A minibinder at the surface of TsaE

The binder covers a surface of TsaE made of an exposed strand, neighboring loops and short helical segments, where hydrophobic side chains lie among basic residues and accessible backbone groups. The target is the tRNA threonylcarbamoyladenosine biosynthesis protein TsaE from candidate-phyla bacteria, and the binder is a helical protein of 91 residues. All structures and binding effects described here are computed, and would need experiments to confirm them.

Target sequence: MTRKIISKNSKATQKLATQLAKNLLKAKTYELKSRIMGLTGDLGAGKTTFVQGFLRALGIKGRITSPTFLIFKPYKIKVRGLKFEFQGSTVYHVDCYRLHKPSNITKLGFKKILKNPENIILIEWAEKIKKILPKNTIWIKFFHGKKENERVIEIK

Starting binder: MNKDEYDKIDLVLILGSFLFYLKLLREEGIYIEEEKEYIEEVSDEQKDQIKEGLELLDKLFETGKGEKFGIDPEAKKIVKKLVEEYLKKNQ

The predicted pose of the binder on its target:
């Protein structure tokens, strides 16, 4: 069932992302439907803002930008008191904007990254690789709202 | 640029992403005994495609189009160094 959330500004978008990250950390691995989130929406619609809030909730600090020169950037989860099954887990911030041919992303071992249940994967422009993503991928769609800083965020 | 040329650049960037991952693991103090546990072996055809992709990436920056493609000059330098070192080691 699709949830629709109206976010008034970037801080609200980051707070939503923080809540989703905390919910993921509370779930047992065998109870998770997916740790793969496909982020879609136009440039400036809030995808990277969402990723910043999500990664910071996982204890990742410093400058968080889209991996413009790489297809993906890995991060180690660093949350104090985290359950043992998440300690040492890798979060991948993926940006498919660059990919000319979507099937190229499967080359050189990316499928192993997708199949590893310990990985958390956030994919900007994920519609470009929809065919290779698991059916249970969580889709998060970002739209501009009525006001300048407002976003409409749909979660499936 | 044509479809095949973009495919070669994609391959360079994908390989670069994996090599950057290995670099971060080493910076975290993780010993990597065999890189093939993290990167699938690159075929001879793929090595040729990667070499050509590096040349195409250089050409993009020479013509000023690299930044419009979303690849900044510092990132290009890092990827190029990592990929060239990989190709030399795995000849």
């Amino acid at each position: 069932m699709t949830r629709k959330i109206i976010s008034k500004n970037s801080k609200a978008t980051q707070k939503l992302a923080t809540q989703l990250a905390k919910n993921l950390l509370k779930a047992k691995t065998y109870e998770l439907k997916s740790r793969i989130m496909g982020l879609t929406g136009d440039l400036g619609a809030g995808k990277t803002t969402f990723v910043q809030g999500f990664l910071r909730a996982l204890g990742i600090k410093g400058r968080i930008t889209s991996p413009t020169f790489l297809i993906f950037k890995p991060y180690k989860i660093k949350v104090r008191g985290l359950k043992f099954e998440f300690q040492g887990s890798t979060v991948y911030h993926v940006d498919c904007y660059r990919l000319h041919k979507p099937s190229n992303i499967t080359k050189l071992g990316f499928k192993k990254i997708l199949k590893n249940p310990e990985n958390i994967i956030l994919i900007e422009w994920a519609e470009k690789i929809k065919k290779i993503l698991p059916k249970n991928t969580i889709w998060i769609k970002f739209f501009h709202g009525k006001k300048e800083n407002e976003r409409v965020i749909e979660i499936k | 640029m044509n479809k095949d040329e973009y495919d070669k650049i994609d391959l360079v960037l994908i390989l670069g992403s994996f090599l950057f991952y290995l670099k971060l693991l080493r910076e975290e103090g993780i010993y990597i005994e065999e890189e093939k546990e993290y990167i699938e072996e690159v075929s001879d055809e793929q090595k040729d495609q990667i070499k050509e992709g590096l040349e195409l990436l250089d050409k993009l920056f020479e013509t000023g189009k690299g930044e419009k493609f979303g690849i900044d000059p510092e990132a290009k330098k890092i990827v190029k160094k990592l990929v060239e070192e990989y190709l030399k080691k795995n000849q």

Each step applies its replacements to the parent, the best design so far. Replacements are always in the binder, and target residues are marked as such.

1. F18Q+Y38Q alters a helix 1 ring that lies against target F72, L108, G109 and I113, and a loop residue that grazes target L108. The variant ranks far lower and is dropped. It cannot be placed reliably on the target, probably because polar glutamine is a poor substitute for the ring in this hydrophobic patch.

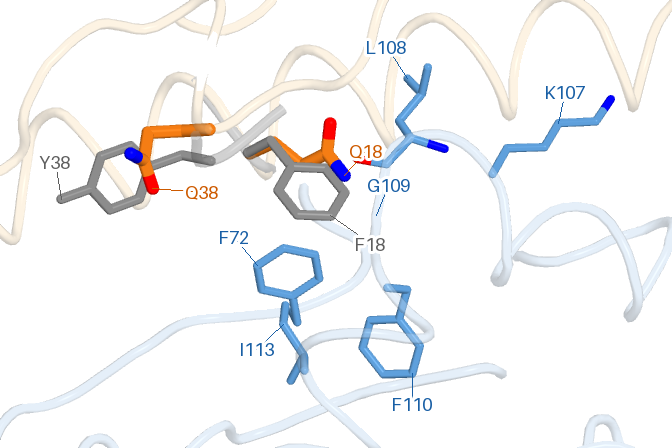
F18Q+Y38Q is overlaid on the parent's pose near target F72, L108 and I113, with old side chains gray, new ones orange and target residues blue. Here and below, any dashes link polar atoms that lie close in one sampled model; a bond that most other predictions lack is treated as absent in the text.

2. F18Y+V79M changes the same ring and a helix 4 valine that touches target F69. The calculation strongly favors the pair, which becomes the parent. Y18 keeps most of the ring's packing and hydrogen-bonds to the backbone of target F110. M79 still meets target F69, while binder F20 gains target P67 and F69. Either the new bond or better packing around that loop could explain the gain.

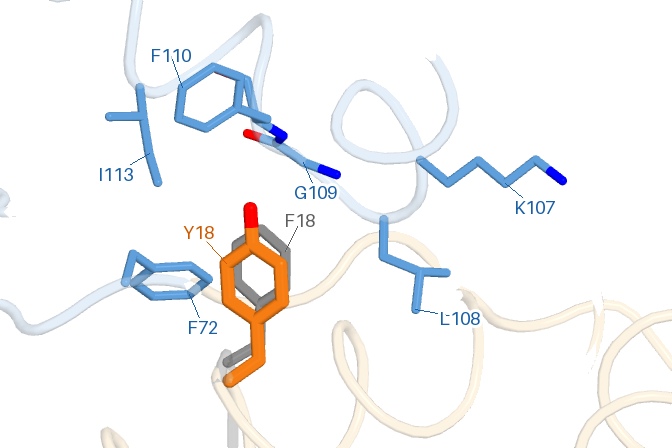
F18Y is shown with target F72, L108, F110 and I113.

3. In D10V+L15V+D72S, the original D10 hydrogen-bonds to target N104 and the backbone of target H100 and K101. L15 touches target L108, and D72 bonds to target T68. The variant scores far below the parent and is discarded. No dependable pose emerges. Valine's inability to make the side-chain bonds of D10 is one plausible cause.

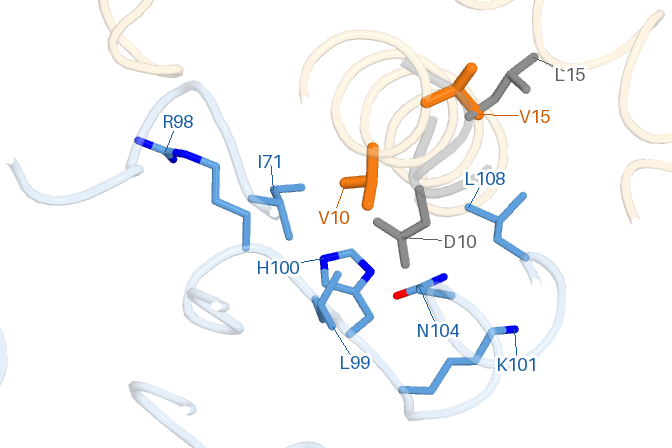
D10V+L15V is shown with target H100, K101, N104 and L108.

4. Y6L+I14A replaces a ring resting on target H100 and an isoleucine seated among target L99, N104, I105 and L108. It is predicted to impair binding greatly, so the parent stays. The binder's placement becomes uncertain, perhaps because alanine leaves a hydrophobic hollow unfilled.

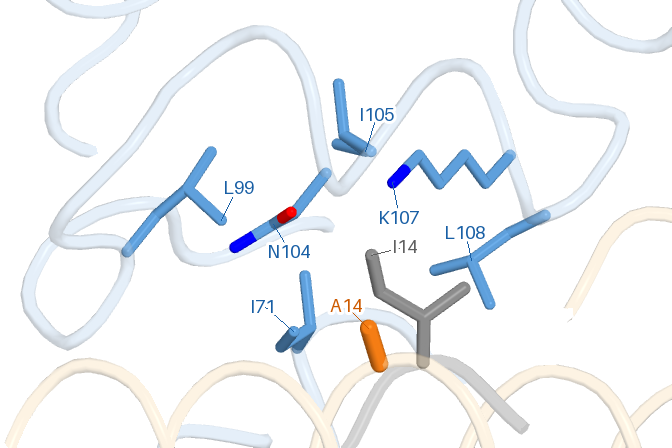
I14A appears among target L99, N104, I105 and L108.

5. Y21N+A75D changes a helix 1 tyrosine lying on target P74 and a helix 4 alanine against target P67 and T68. The variant ranks higher and is carried forward. N21 retains target P74 and bonds to the strand backbone at target F72, while D75 bonds to both backbone and side chain of target T68. Both short polar residues appear to satisfy exposed target groups, though their contributions cannot be separated.

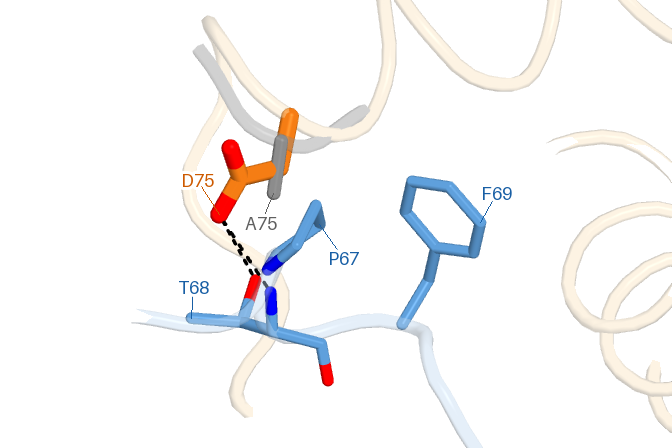
A75D is shown beside target P67, T68 and F69.

6. Y18F+I30E+F69L involves the tyrosine now bonded to the backbone of target L108 and F110, a loop isoleucine on target K76, and a helix 3 residue whose backbone bonds to target R98. The result is superior by the score and becomes the parent. F18 trades its hydrogen bonds for added packing against target G109 and F110, L69 keeps the backbone bond, and E30 only brushes target K76. The patch may prefer a wholly nonpolar ring.

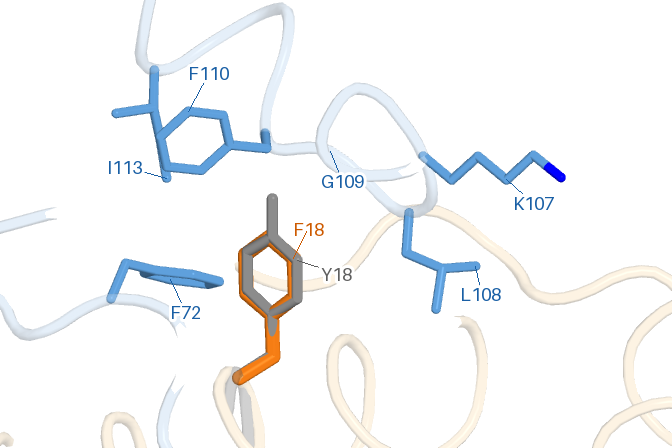
Y18F is shown with target F72, L108, G109, F110 and I113.

7. I14P+G16Y replaces the isoleucine between target L99 and L108 and a helix 1 glycine in marginal contact with target F69. The calculation strongly disfavors it, and the parent is retained. No reliable complex is obtained. Proline probably disrupts the helix as well as the packing, and tyrosine may add crowding.

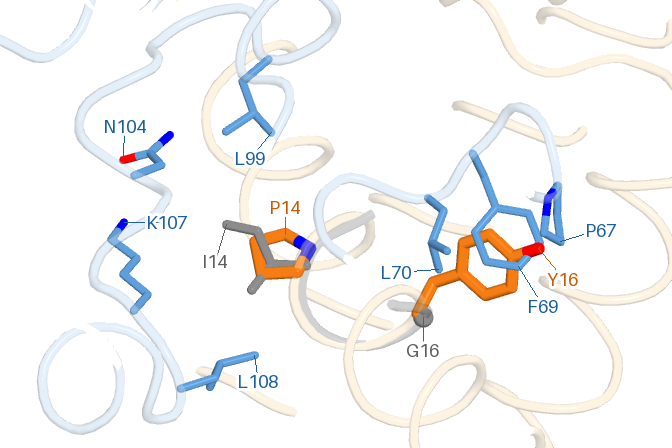
I14P+G16Y is overlaid on the parent's pose near target F69, L99, N104 and L108.

8. F18Y+G70S revisits the ring on the patch around target F72 and changes a loop glycine whose backbone bonds to target R98. The variant scores below the parent and is set aside. S70 keeps its bond and Y18 again bonds to target F110, but binder E40 loses its backbone pairing with target L108. Together with step 6, this suggests that phenylalanine suits position 18 better and that M79 drove the gain in step 2, although no variant isolates either effect.

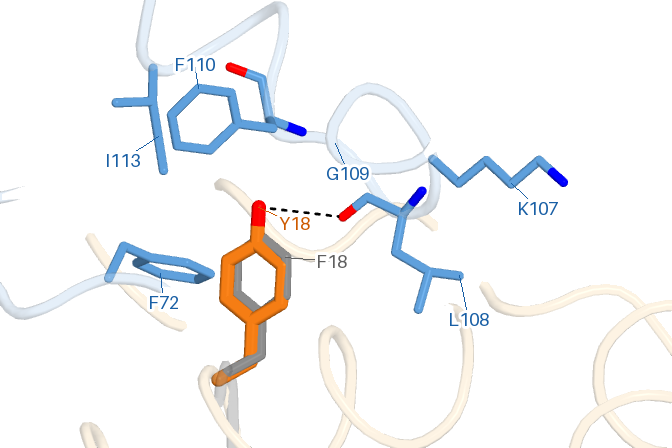
F18Y appears beside target F72, L108, G109 and F110.

9. E30I+M79Y exchanges a glutamate that scarcely reaches target K76 and the methionine on target F69. It ranks far lower, leaving the parent in place. I30 regains contact with target K76, and Y79 touches target F69 and L70 and bonds to the former's backbone. These added contacts do not explain the decline.

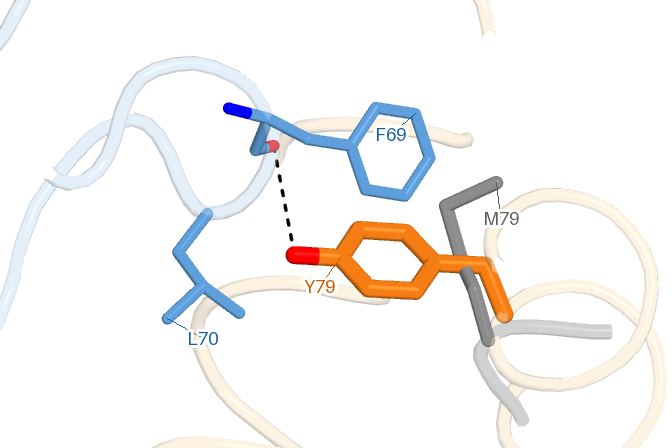
M79Y is shown with target F69 and L70.

10. F20M+N21Q+E40R alters the ring covering target P67, F69 and L70, the asparagine bonded to target F72, and a loop glutamate against target L108, G109 and K112. The variant is far inferior by the score and is not kept. The binder shifts: M20 retains only target L70, Q21 loses the backbone bond, and R40 has no stable contact. Glutamine may be too long for the bond, and target K112 may repel arginine.

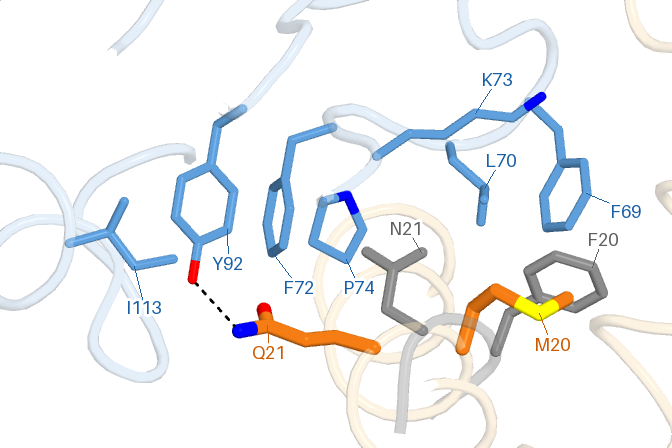
F20M+N21Q is shown with target F69, L70, F72 and P74.

11. I14Y+F20Y+V42D changes the isoleucine beside target L99 and I105, the ring over target F69, and a loop valine just reaching target L108. It scores far below the parent, which stands. The calculation finds no trustworthy pose. Tyrosine may be too bulky at position 14, which would fit with steps 4 and 7 if that site needs a medium-sized aliphatic residue.

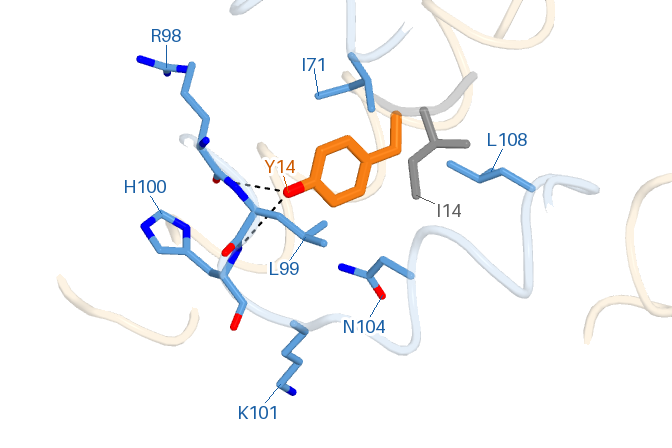
I14Y is shown with target I71, L99, N104 and L108.

12. D10V+I39V replaces the aspartate bonded to target H100, K101 and N104, and a loop residue at the fringe of target L108. The pair is predicted to impair binding substantially and is dropped. V10 merely touches target N104, V39 remains peripheral, and binder D7 gains a salt bridge to target K101. Because I39V is conservative, the lost hydrogen bonds of D10 are the likelier cause.

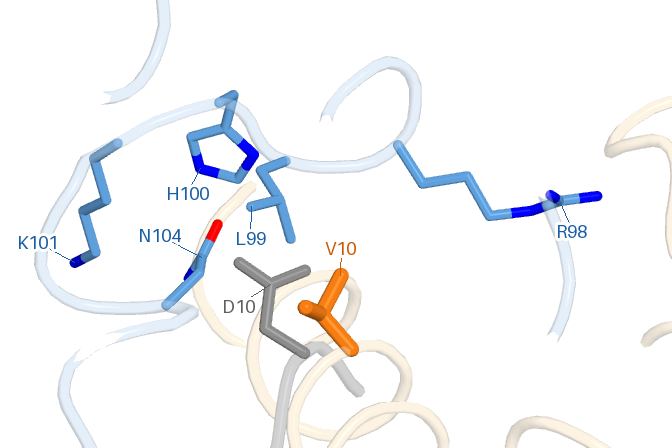
D10V appears beside target L99, H100, K101 and N104.

13. E40K+D75A substitutes two acidic residues, one paired with the backbone of target L108 and touching target K112, the other bonded to target T68. The variant ranks far lower, and the parent is unchanged. Neither new residue holds a lasting contact, and binder F18 loses target G109 and F110. A new salt bridge from binder E41 to target K112 apparently cannot offset the release of both anchors.

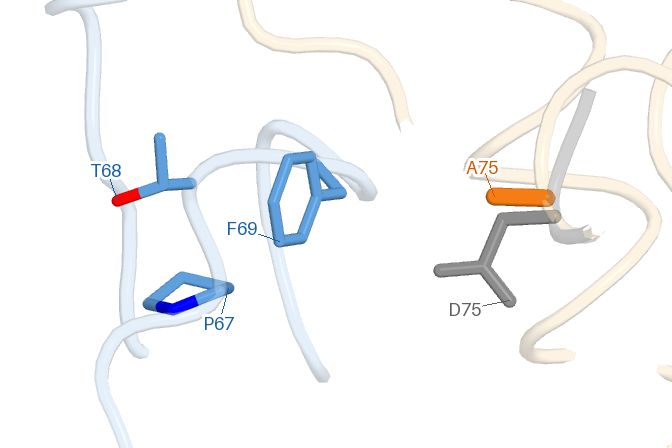
D75A is shown with target P67, T68 and F69.

14. D10S+L24I changes the aspartate that bridges target H100, K101 and N104, and a helix 1 leucine lightly touching target K73. It is strongly disfavored by the calculation and discarded. The pose is unresolved. Serine is polar but shorter and uncharged, so this result and the valine variants suggest a need for the carboxylate itself.

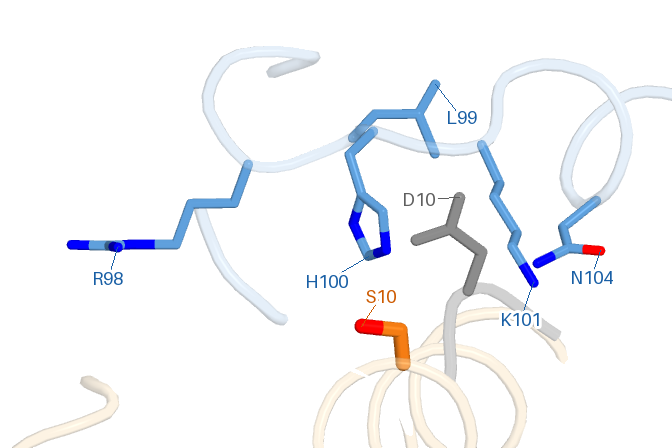
D10S is shown with target H100, K101 and N104.

15. D7S+F20N replaces a helix 1 aspartate bonded to target N104 and the ring spanning target P67, F69 and L70. The variant scores far below the parent and is not adopted. It has no well-defined position on the target. Asparagine probably cannot cover the hydrophobic loop, and losing D7 may also contribute.

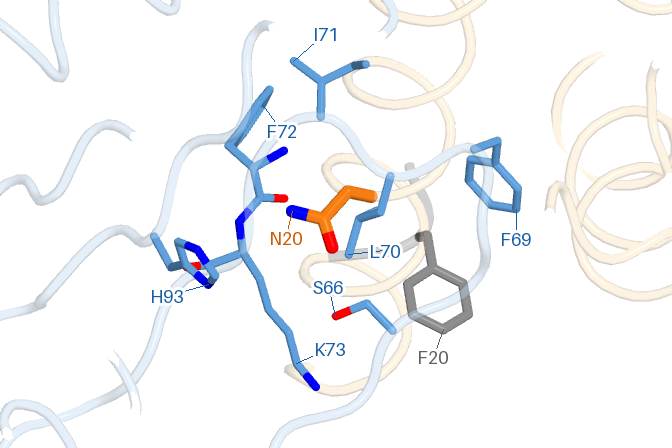
F20N is overlaid on the parent's pose near target F69, L70 and I71.

The best design is the one from step 6. It ranks far higher than the start, has a confidently predicted interface, and carries Y21N+I30E+F69L+A75D+V79M, with position 18 back at phenylalanine.

Final binder: MNKDEYDKIDLVLILGSFLFNLKLLREEGEYIEEEKEYIEEVSDEQKDQIKEGLELLDKLFETGKGEKLGIDPEDKKIMKKLVEEYLKKNQ

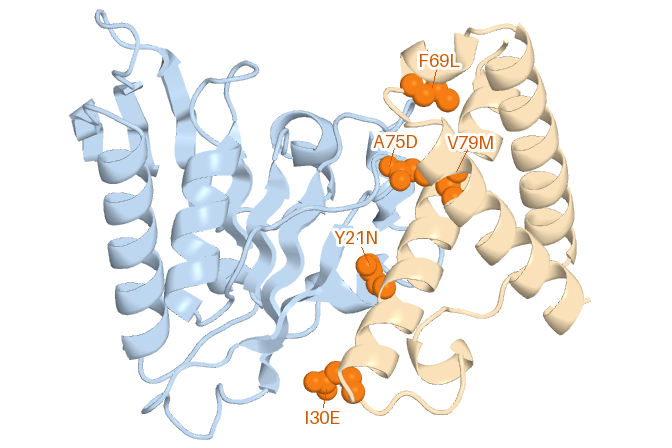
The final complex shows the target in pale blue and the binder in pale orange, with side chains that differ from the start as orange spheres.

The predictions favor a binder whose first helix combines hydrophobic packing with short polar side chains that reach the target backbone, although every preference is inferred from combined replacements. On that helix, they favor aspartate at 10 for target H100, K101 and N104, isoleucine at 14, phenylalanine at 18 and 20 for the two hydrophobic patches, and asparagine at 21 for the strand. On the flanks, they favor glutamate at 40 near target K112, aspartate at 75 for target T68, and methionine at 79 on target F69. They argue against removing the carboxylate at 10, resizing position 14 or placing proline there, exchanging the rings at 18 and 20 for amides, putting a positive charge at 40, and using tyrosine at 79.